The starting design is a 126-residue nanobody, modelled with its CDR loops and part of its framework against a lipoyl domain-containing protein from Actinomadura.

Target sequence: MESALVPLVVPQLGTAMDEVAVSRWLVQVGDAVRRGDPVVEIEAAKATSELEAPVDGVVTAIHVAEDAEIEVGQLLAEFEDRS

Starting nanobody: DVQLVESGGGLVQAGGSLRLSCAASGFTDDNYIMYWGRQAPGKGREWVSGILISSGATAYASSVKGRFTISRDNAKNTLYLQMNNLKPEDTALYYCVKVPLDYYDDYASASDYAYWGQGTQVTVSS

Modelled complex:
């Protein structure tokens, strides 16, 4: 692995992580992003949160479909760092 | 510097078992995820299993749930993947990755953000 790949994983969103799911993707593979851009909406406990791009770069993989249940630490996406 | 070195791969017949190790050094934090990924020839990378180090919480891809078990030995700074009931479709280069969970608090390059092992080959024959 010589490219600077950066994973986005599910963070701890609160004390209760039951029934956490991807609500929708705000980006697709191939999109350019800036660090801090919202990339995915996560629904937990009837609330939504947006996770942000960890780097300036390009989305190289999306591993989880919309509406899929997810767990803390699960890999959601990968980015190639172009910063 | 964090270094990740995988071992334990090899050739095994379908239905067999292997235990992979990922020896980690240079850890200075306790708020991170480690995961196993795999990549078969000509295919994309697949996330296999992860563990949140602070709590010990684990997660698995559906294709391996019930067959693979991720674990760690904090005293040895070693991550394990116990692989049982192996199938030919499990053939891949298996690698470990360390991901700090404090990404949003610091500006860091990708090399400071995630660390990748070089991988260990698992080949499952029918």

Residues are numbered sequentially along each chain, not by an antibody scheme. The nanobody's Tyr35, Val99, Tyr113 and Ala114 gather around the target's Pro7, while Ile33, Trp47 and Ala59 cover target residues in the loop from Glu71 to Leu75. From the framework, Arg45 forms a salt bridge with the target's Glu78, and Trp116 hydrogen-bonds to the backbone of its Leu5.

Every verdict on binding rests on a predicted interface score, and the structures too are computed, not measured. Each candidate is built from and compared with the best design so far, called the parent sequence.

Q: What does G50T do in CDR2?

A: The candidate scores above the starting design and becomes the parent sequence. Gly50 had no stable contact, whereas threonine rests against the target's Gly73 and hydrogen-bonds to its backbone. Glycine leaves its backbone accessible, which plausibly suits a short, hydroxyl-bearing neighbour. Elsewhere, the nanobody's Leu52, Lys65 and Tyr103 pick up the target's Val72, Glu71 and Pro54 respectively, while its Arg45 leaves Met1.

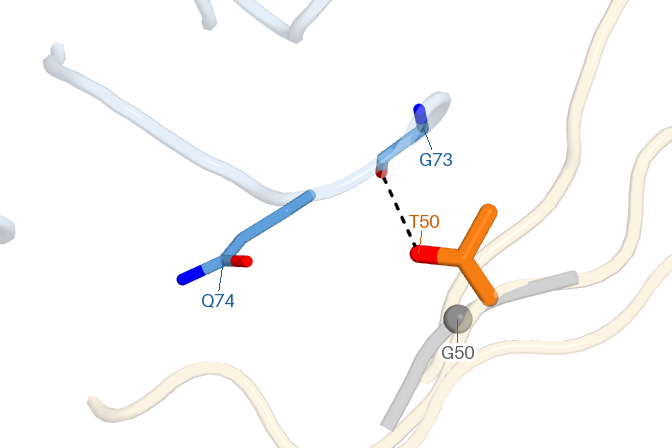
G50T beside the target's Gly73 and Gln74, with the old residue gray, the new one orange and target residues blue. Here and below, any dashes link polar atoms that lie close in one sampled model; the text counts only contacts that most of the models share.

Q: How does T50G+S54G, both in CDR2, compare?

A: It is a poorer predicted binder, so the parent sequence stays. The hydrogen bond and packing at the target's Gly73 disappear, and the nanobody's Tyr103 loses the target's Pro54. Position 54 of the nanobody has no lasting contact as serine or glycine. Losing the threonine is the likelier cause, though the pair cannot prove it.

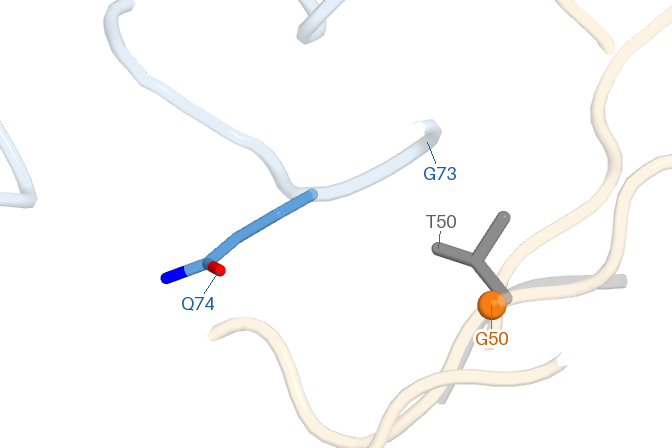
T50G next to the target's Gly73 and Gln74.

Q: What happens with A59L, further along CDR2?

A: The score falls below that of the parent sequence, and Ala59 is retained. Leucine keeps alanine's contact with the target's Glu71 and adds Gly73, while the nanobody's Leu101 reaches Val72. However, the Lys65 salt bridge to the target's Glu71 breaks, and Tyr103 comes off the target's Pro54. The extra bulk may shift how the nanobody sits.

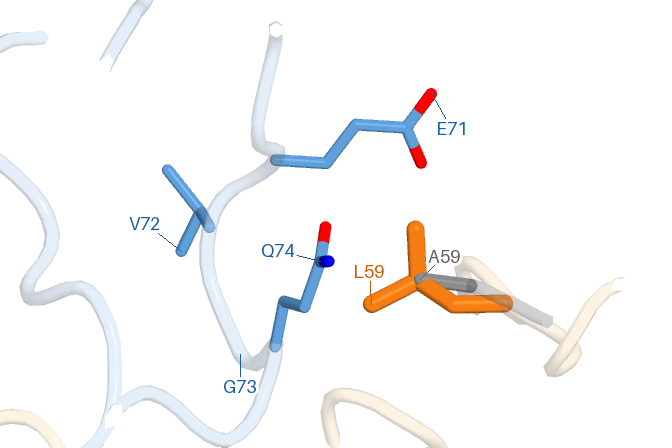
A59L with target residues Glu71 to Gln74.

Q: And T50Y+Y104V, spanning CDR2 and CDR3?

A: This candidate scores far below the parent sequence and is dropped. With no reliable pose, its contacts cannot be read. Tyr104 only grazed the target's Glu52, whereas Thr50 sat directly on Gly73. A ring may not fit in the threonine's space, but either mutation could contribute.

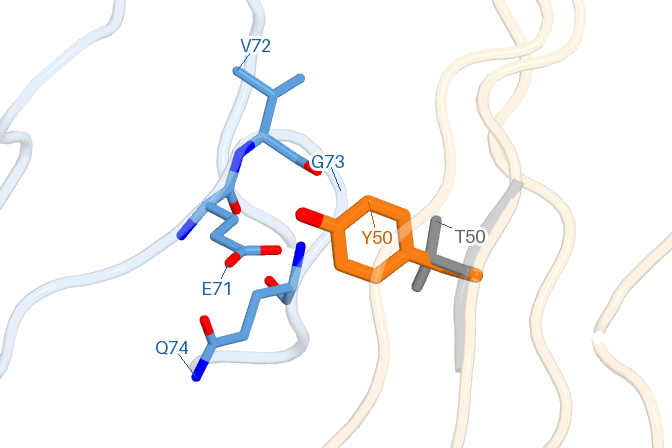
T50Y, laid onto the earlier design's pose, with target residues Glu71 to Gln74.

Q: Where does L52V+Y104H land?

A: It is a better predicted binder, and both mutations carry forward. In CDR2, the shorter Val52 touches the target's Val72 just as leucine did. In CDR3, His104 gives up tyrosine's faint contact with the target's Glu52, and Tyr103 no longer meets its Pro54. These contacts do not explain the gain, and neither mutation can be credited alone.

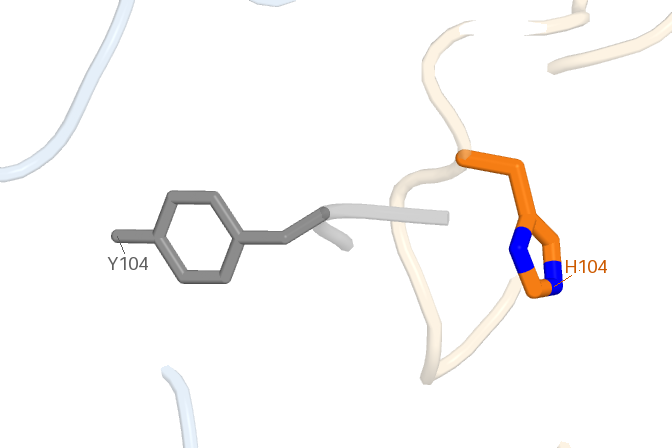
Y104H, with the old binder laid onto the new pose and no target residue near enough to draw.

Q: What comes of Y107R+A114R in CDR3?

A: A far poorer predicted binder results, with no trustworthy pose, and it is discarded. Previously, Tyr107 used its backbone to hydrogen-bond with the target's Arg35, and Ala114 lay against the target's Pro7. One new arginine could bring positive charge near Arg35, and the other could crowd a nonpolar contact. Both explanations are plausible.

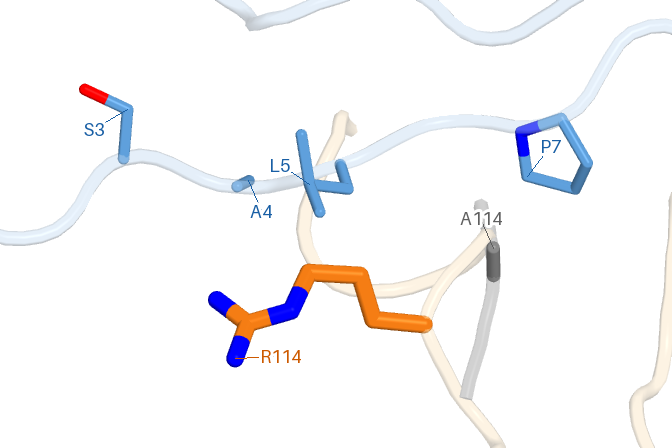
A114R with the target's Ser3, Ala4, Leu5 and Pro7.

Q: Does A57S in CDR2 make a difference?

A: The score is essentially unchanged, and the parent sequence stands. Neither alanine nor serine holds a contact here, so the added hydroxyl appears to have no partner on the target.

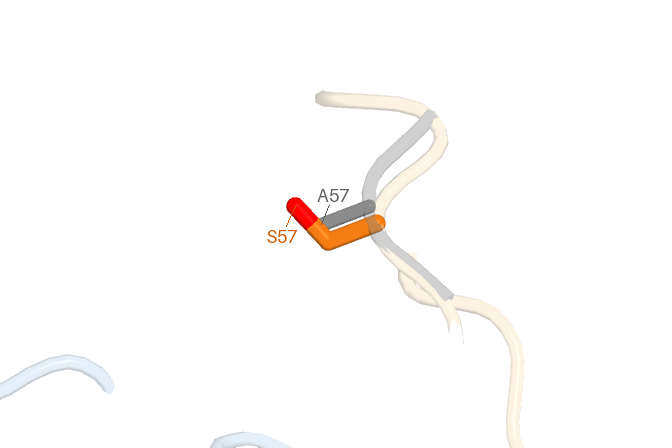
A57S, with no target residue close enough to be drawn.

Q: What about D105E in CDR3?

A: It scores about level with the parent sequence and is not adopted. Asp105 made a hydrogen bond from its backbone to the target's Arg35, while glutamate only brushes that residue. The charge is preserved, and this particular bond seems to matter little.

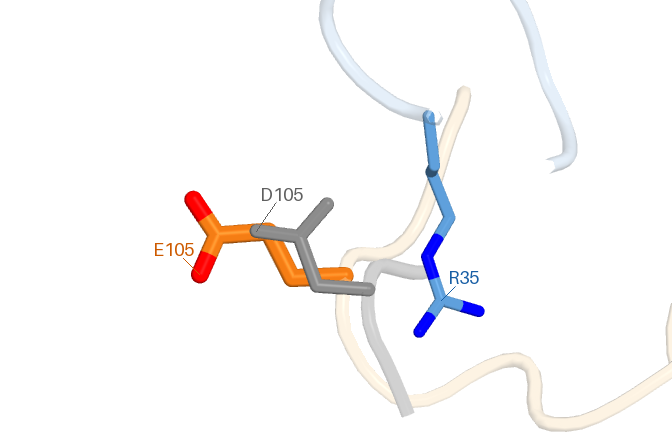
D105E and the target's Arg35.

Q: How does the CDR3 pair V99T+D106Y fare?

A: This is a better predicted binder, and it becomes the parent sequence. Thr99, similar in shape to valine, stays on the target's Pro7. Asp106 scarcely reached the target's Arg35, but Tyr106 hydrogen-bonds to it through the backbone and lies against the target's Val6 and Val55, a natural setting for an aromatic ring.

Nearby, the nanobody's Leu101 gains the target's Pro11 and Val72, and Tyr103 bonds to the backbone of its Glu52, although Tyr107 loses its bond to Arg35. The broader nonpolar contact offers a reasonable explanation, but neither mutation is tested alone.

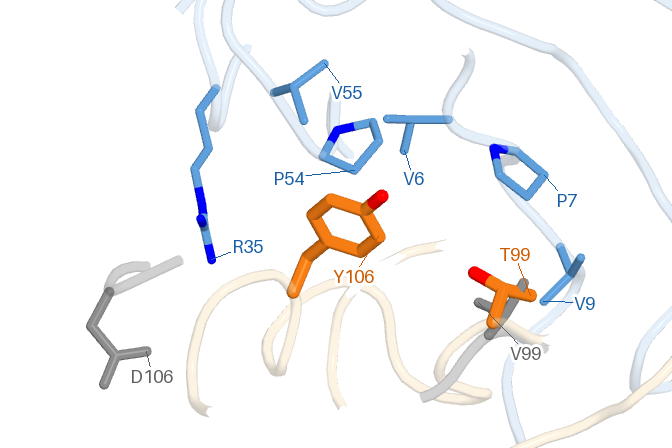
V99T+D106Y with the target's Val6, Pro7, Val9, Arg35, Pro54 and Val55.

Q: What is the effect of D112E, also in CDR3?

A: Predicted binding stays about the same, so Asp112 remains. Neither acidic side chain engages the target consistently, and the extra methylene apparently changes little.

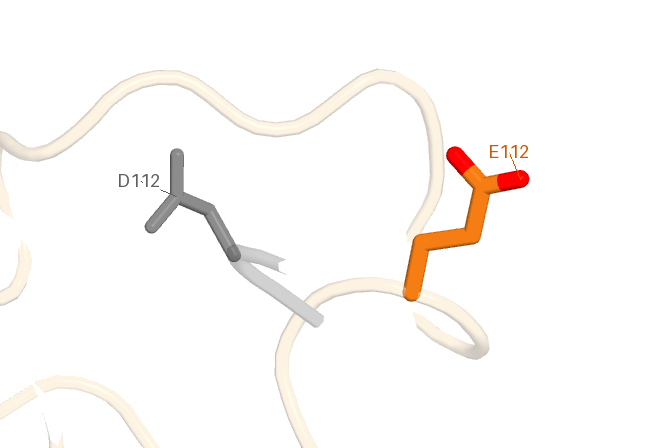
D112E, with the old binder laid onto the new pose and no target residue within drawing range.

Q: How does T50E in CDR2 turn out?

A: It scores far below the parent sequence, which keeps its threonine. Where Thr50 was bonded to the backbone of the target's Gly73, the model now finds no dependable pose. Glutamate is longer and charged, and probably fits badly against this loop. As a single mutation, it shows that position 50 alone can upset the predicted complex.

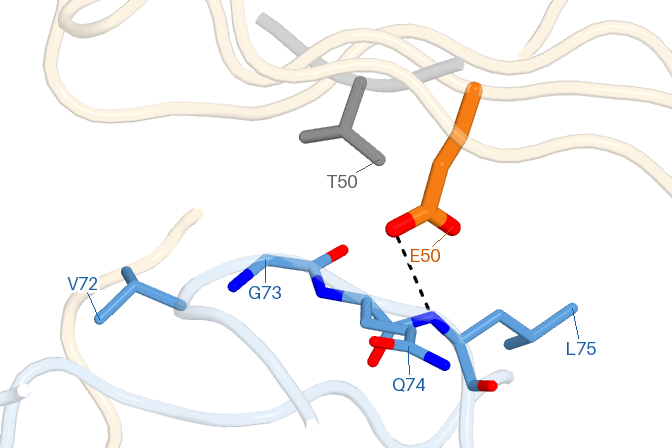
T50E with target residues Val72 to Leu75.

Q: What does L101I+H104E do in CDR3?

A: The pair gives a poorer predicted binder and is set aside. Leu101 spanned the target's Pro11 and Val72, but isoleucine, which branches closer to the backbone, keeps only Pro11. In the current parent sequence, the backbone of His104 hydrogen-bonds to the target's Arg35. Glu104 loses that bond and sits near the target's Glu52, another negative charge. Reduced packing, repulsion or both could be responsible.

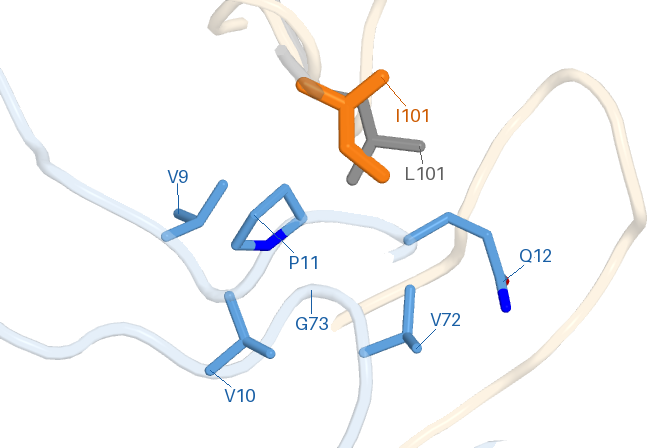
L101I with target residues Val9 to Gln12, Val72 and Gly73.

Q: And T50G+S55T in CDR2?

A: The candidate scores far below the parent sequence and is not kept. Glycine again gives up the packing and hydrogen bond at the target's Gly73, while position 55 makes no sustained contact with either side chain. The nanobody's Leu101 also leaves the target's Pro11, though its Val52 regains Val72. Both candidates that restore Gly50 have declined, which points toward the threonine, although each carries another mutation.

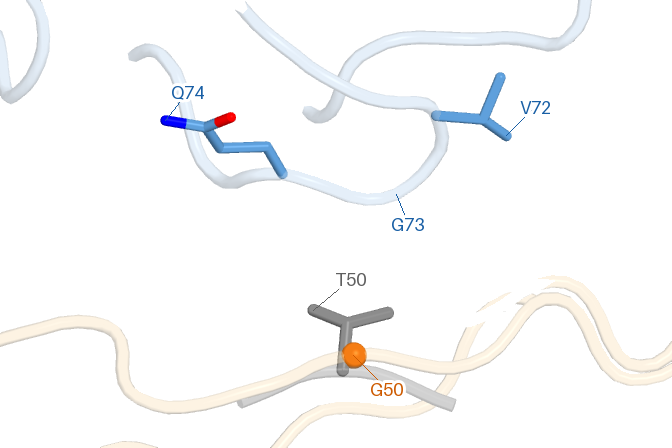
T50G with the target's Val72, Gly73 and Gln74.

Q: What follows from Y35D+Y106S, in CDR1 and CDR3?

A: It is a far poorer predicted binder, without a credible pose, so both tyrosines stay. Tyr35 covered the target's Pro7 and Leu75, and Tyr106 its Val6 and Val55. Small polar replacements would leave those nonpolar surfaces uncovered, and aspartate might bury a charge. The share due to each mutation is unknown.

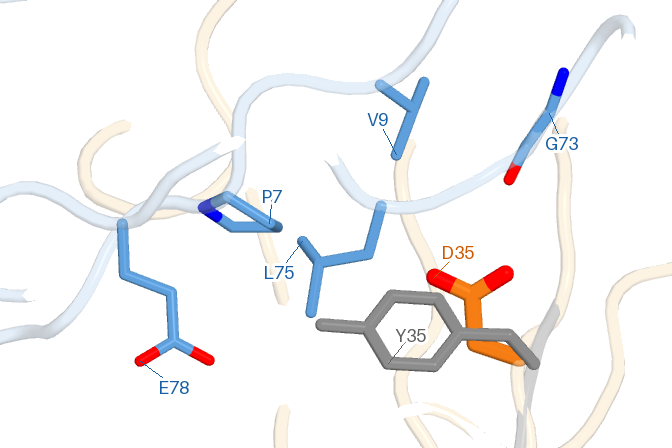
Y35D, laid onto the earlier design's pose, with the target's Pro7, Val9, Gly73, Leu75 and Glu78.

Q: How does Y103F in CDR3 compare?

A: It scores below the parent sequence, and Tyr103 is kept. The tyrosine nestles against the target's Leu8, Leu51 and Glu52 and hydrogen-bonds to the Glu52 backbone. Phenylalanine lacks only the hydroxyl, yet retains just a glancing contact with Glu52. That suggests the hydrogen bond also holds the ring in place.

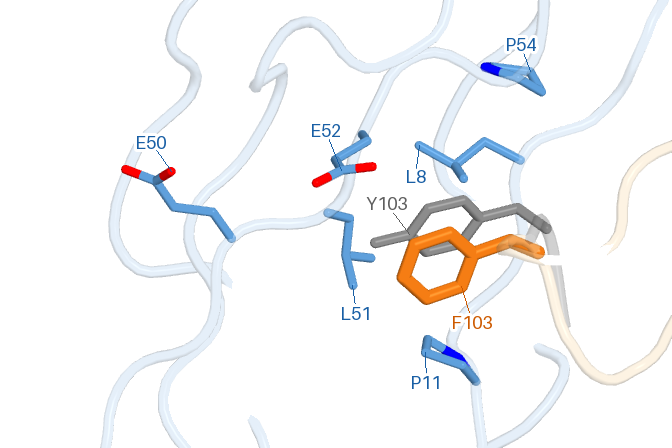
Y103F with the target's Leu8, Pro11, Glu50, Leu51, Glu52 and Pro54.

Q: What does T50Q do in CDR2?

A: The result is a far poorer predicted binder, and the parent sequence is unchanged. No convincing pose replaces the one with Thr50 on the target's Gly73. Glutamine is neutral and can form hydrogen bonds, so charge alone is unlikely to explain the trouble here. Taken with glutamate and tyrosine, it suggests that size is the shared problem.

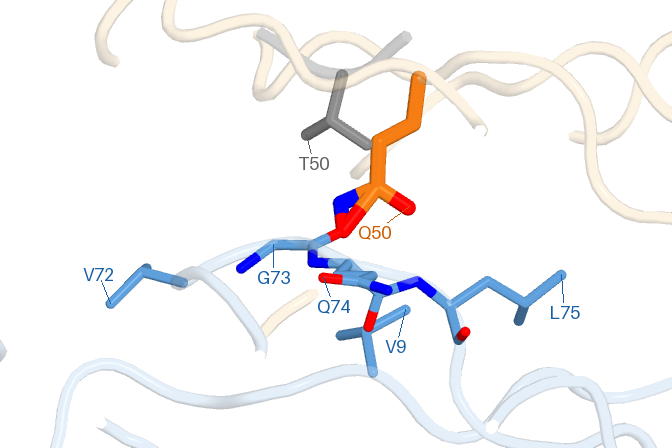
T50Q with the target's Val9 and Val72 to Leu75.

The best design overall carries G50T+L52V+V99T+Y104H+D106Y. It scores far above the starting design, and its interface is predicted with confidence.

Final nanobody: DVQLVESGGGLVQAGGSLRLSCAASGFTDDNYIMYWGRQAPGKGREWVSTIVISSGATAYASSVKGRFTISRDNAKNTLYLQMNNLKPEDTALYYCVKTPLDYHDYYASASDYAYWGQGTQVTVSS

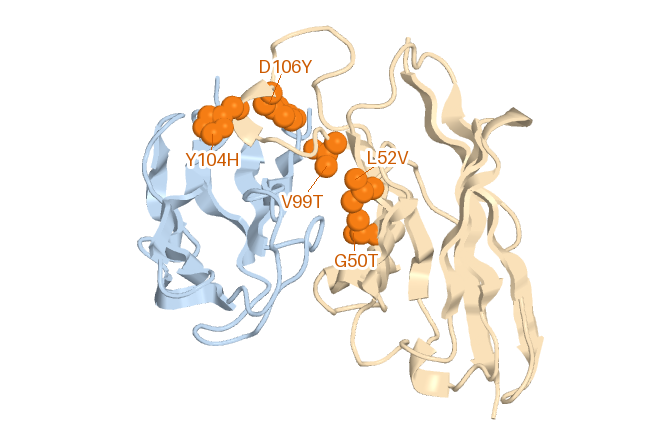
The whole final complex, with the target pale blue, the nanobody pale orange and side chains that differ from the start shown as orange spheres.

For this target, the predictions favor nonpolar coverage secured by hydrogen bonds to its exposed backbone. The clearest preferences are a compact threonine at nanobody position 50, facing the target's Gly73, and a tyrosine at 103, with its hydroxyl bonded to the backbone of the target's Glu52. Alanine is preferred to leucine at 59.

With less certainty, because they changed only in pairs, the predictions favor aromatic rings at 35 and 106, leucine at 101, and small side chains at 99 and 114 against the target's Pro7. The nanobody's Ile33, Arg45, Trp47 and Trp116 hold the interface at both start and finish, though alternatives are untested.

The models argue against long or bulky side chains at 50 and, more tentatively, against glycine there, an acid at 104 near the target's Glu52, arginines at 107 and 114, and small polar replacements for Tyr35 and Tyr106. Conservative mutations at 57, 105 and 112 make little predicted difference.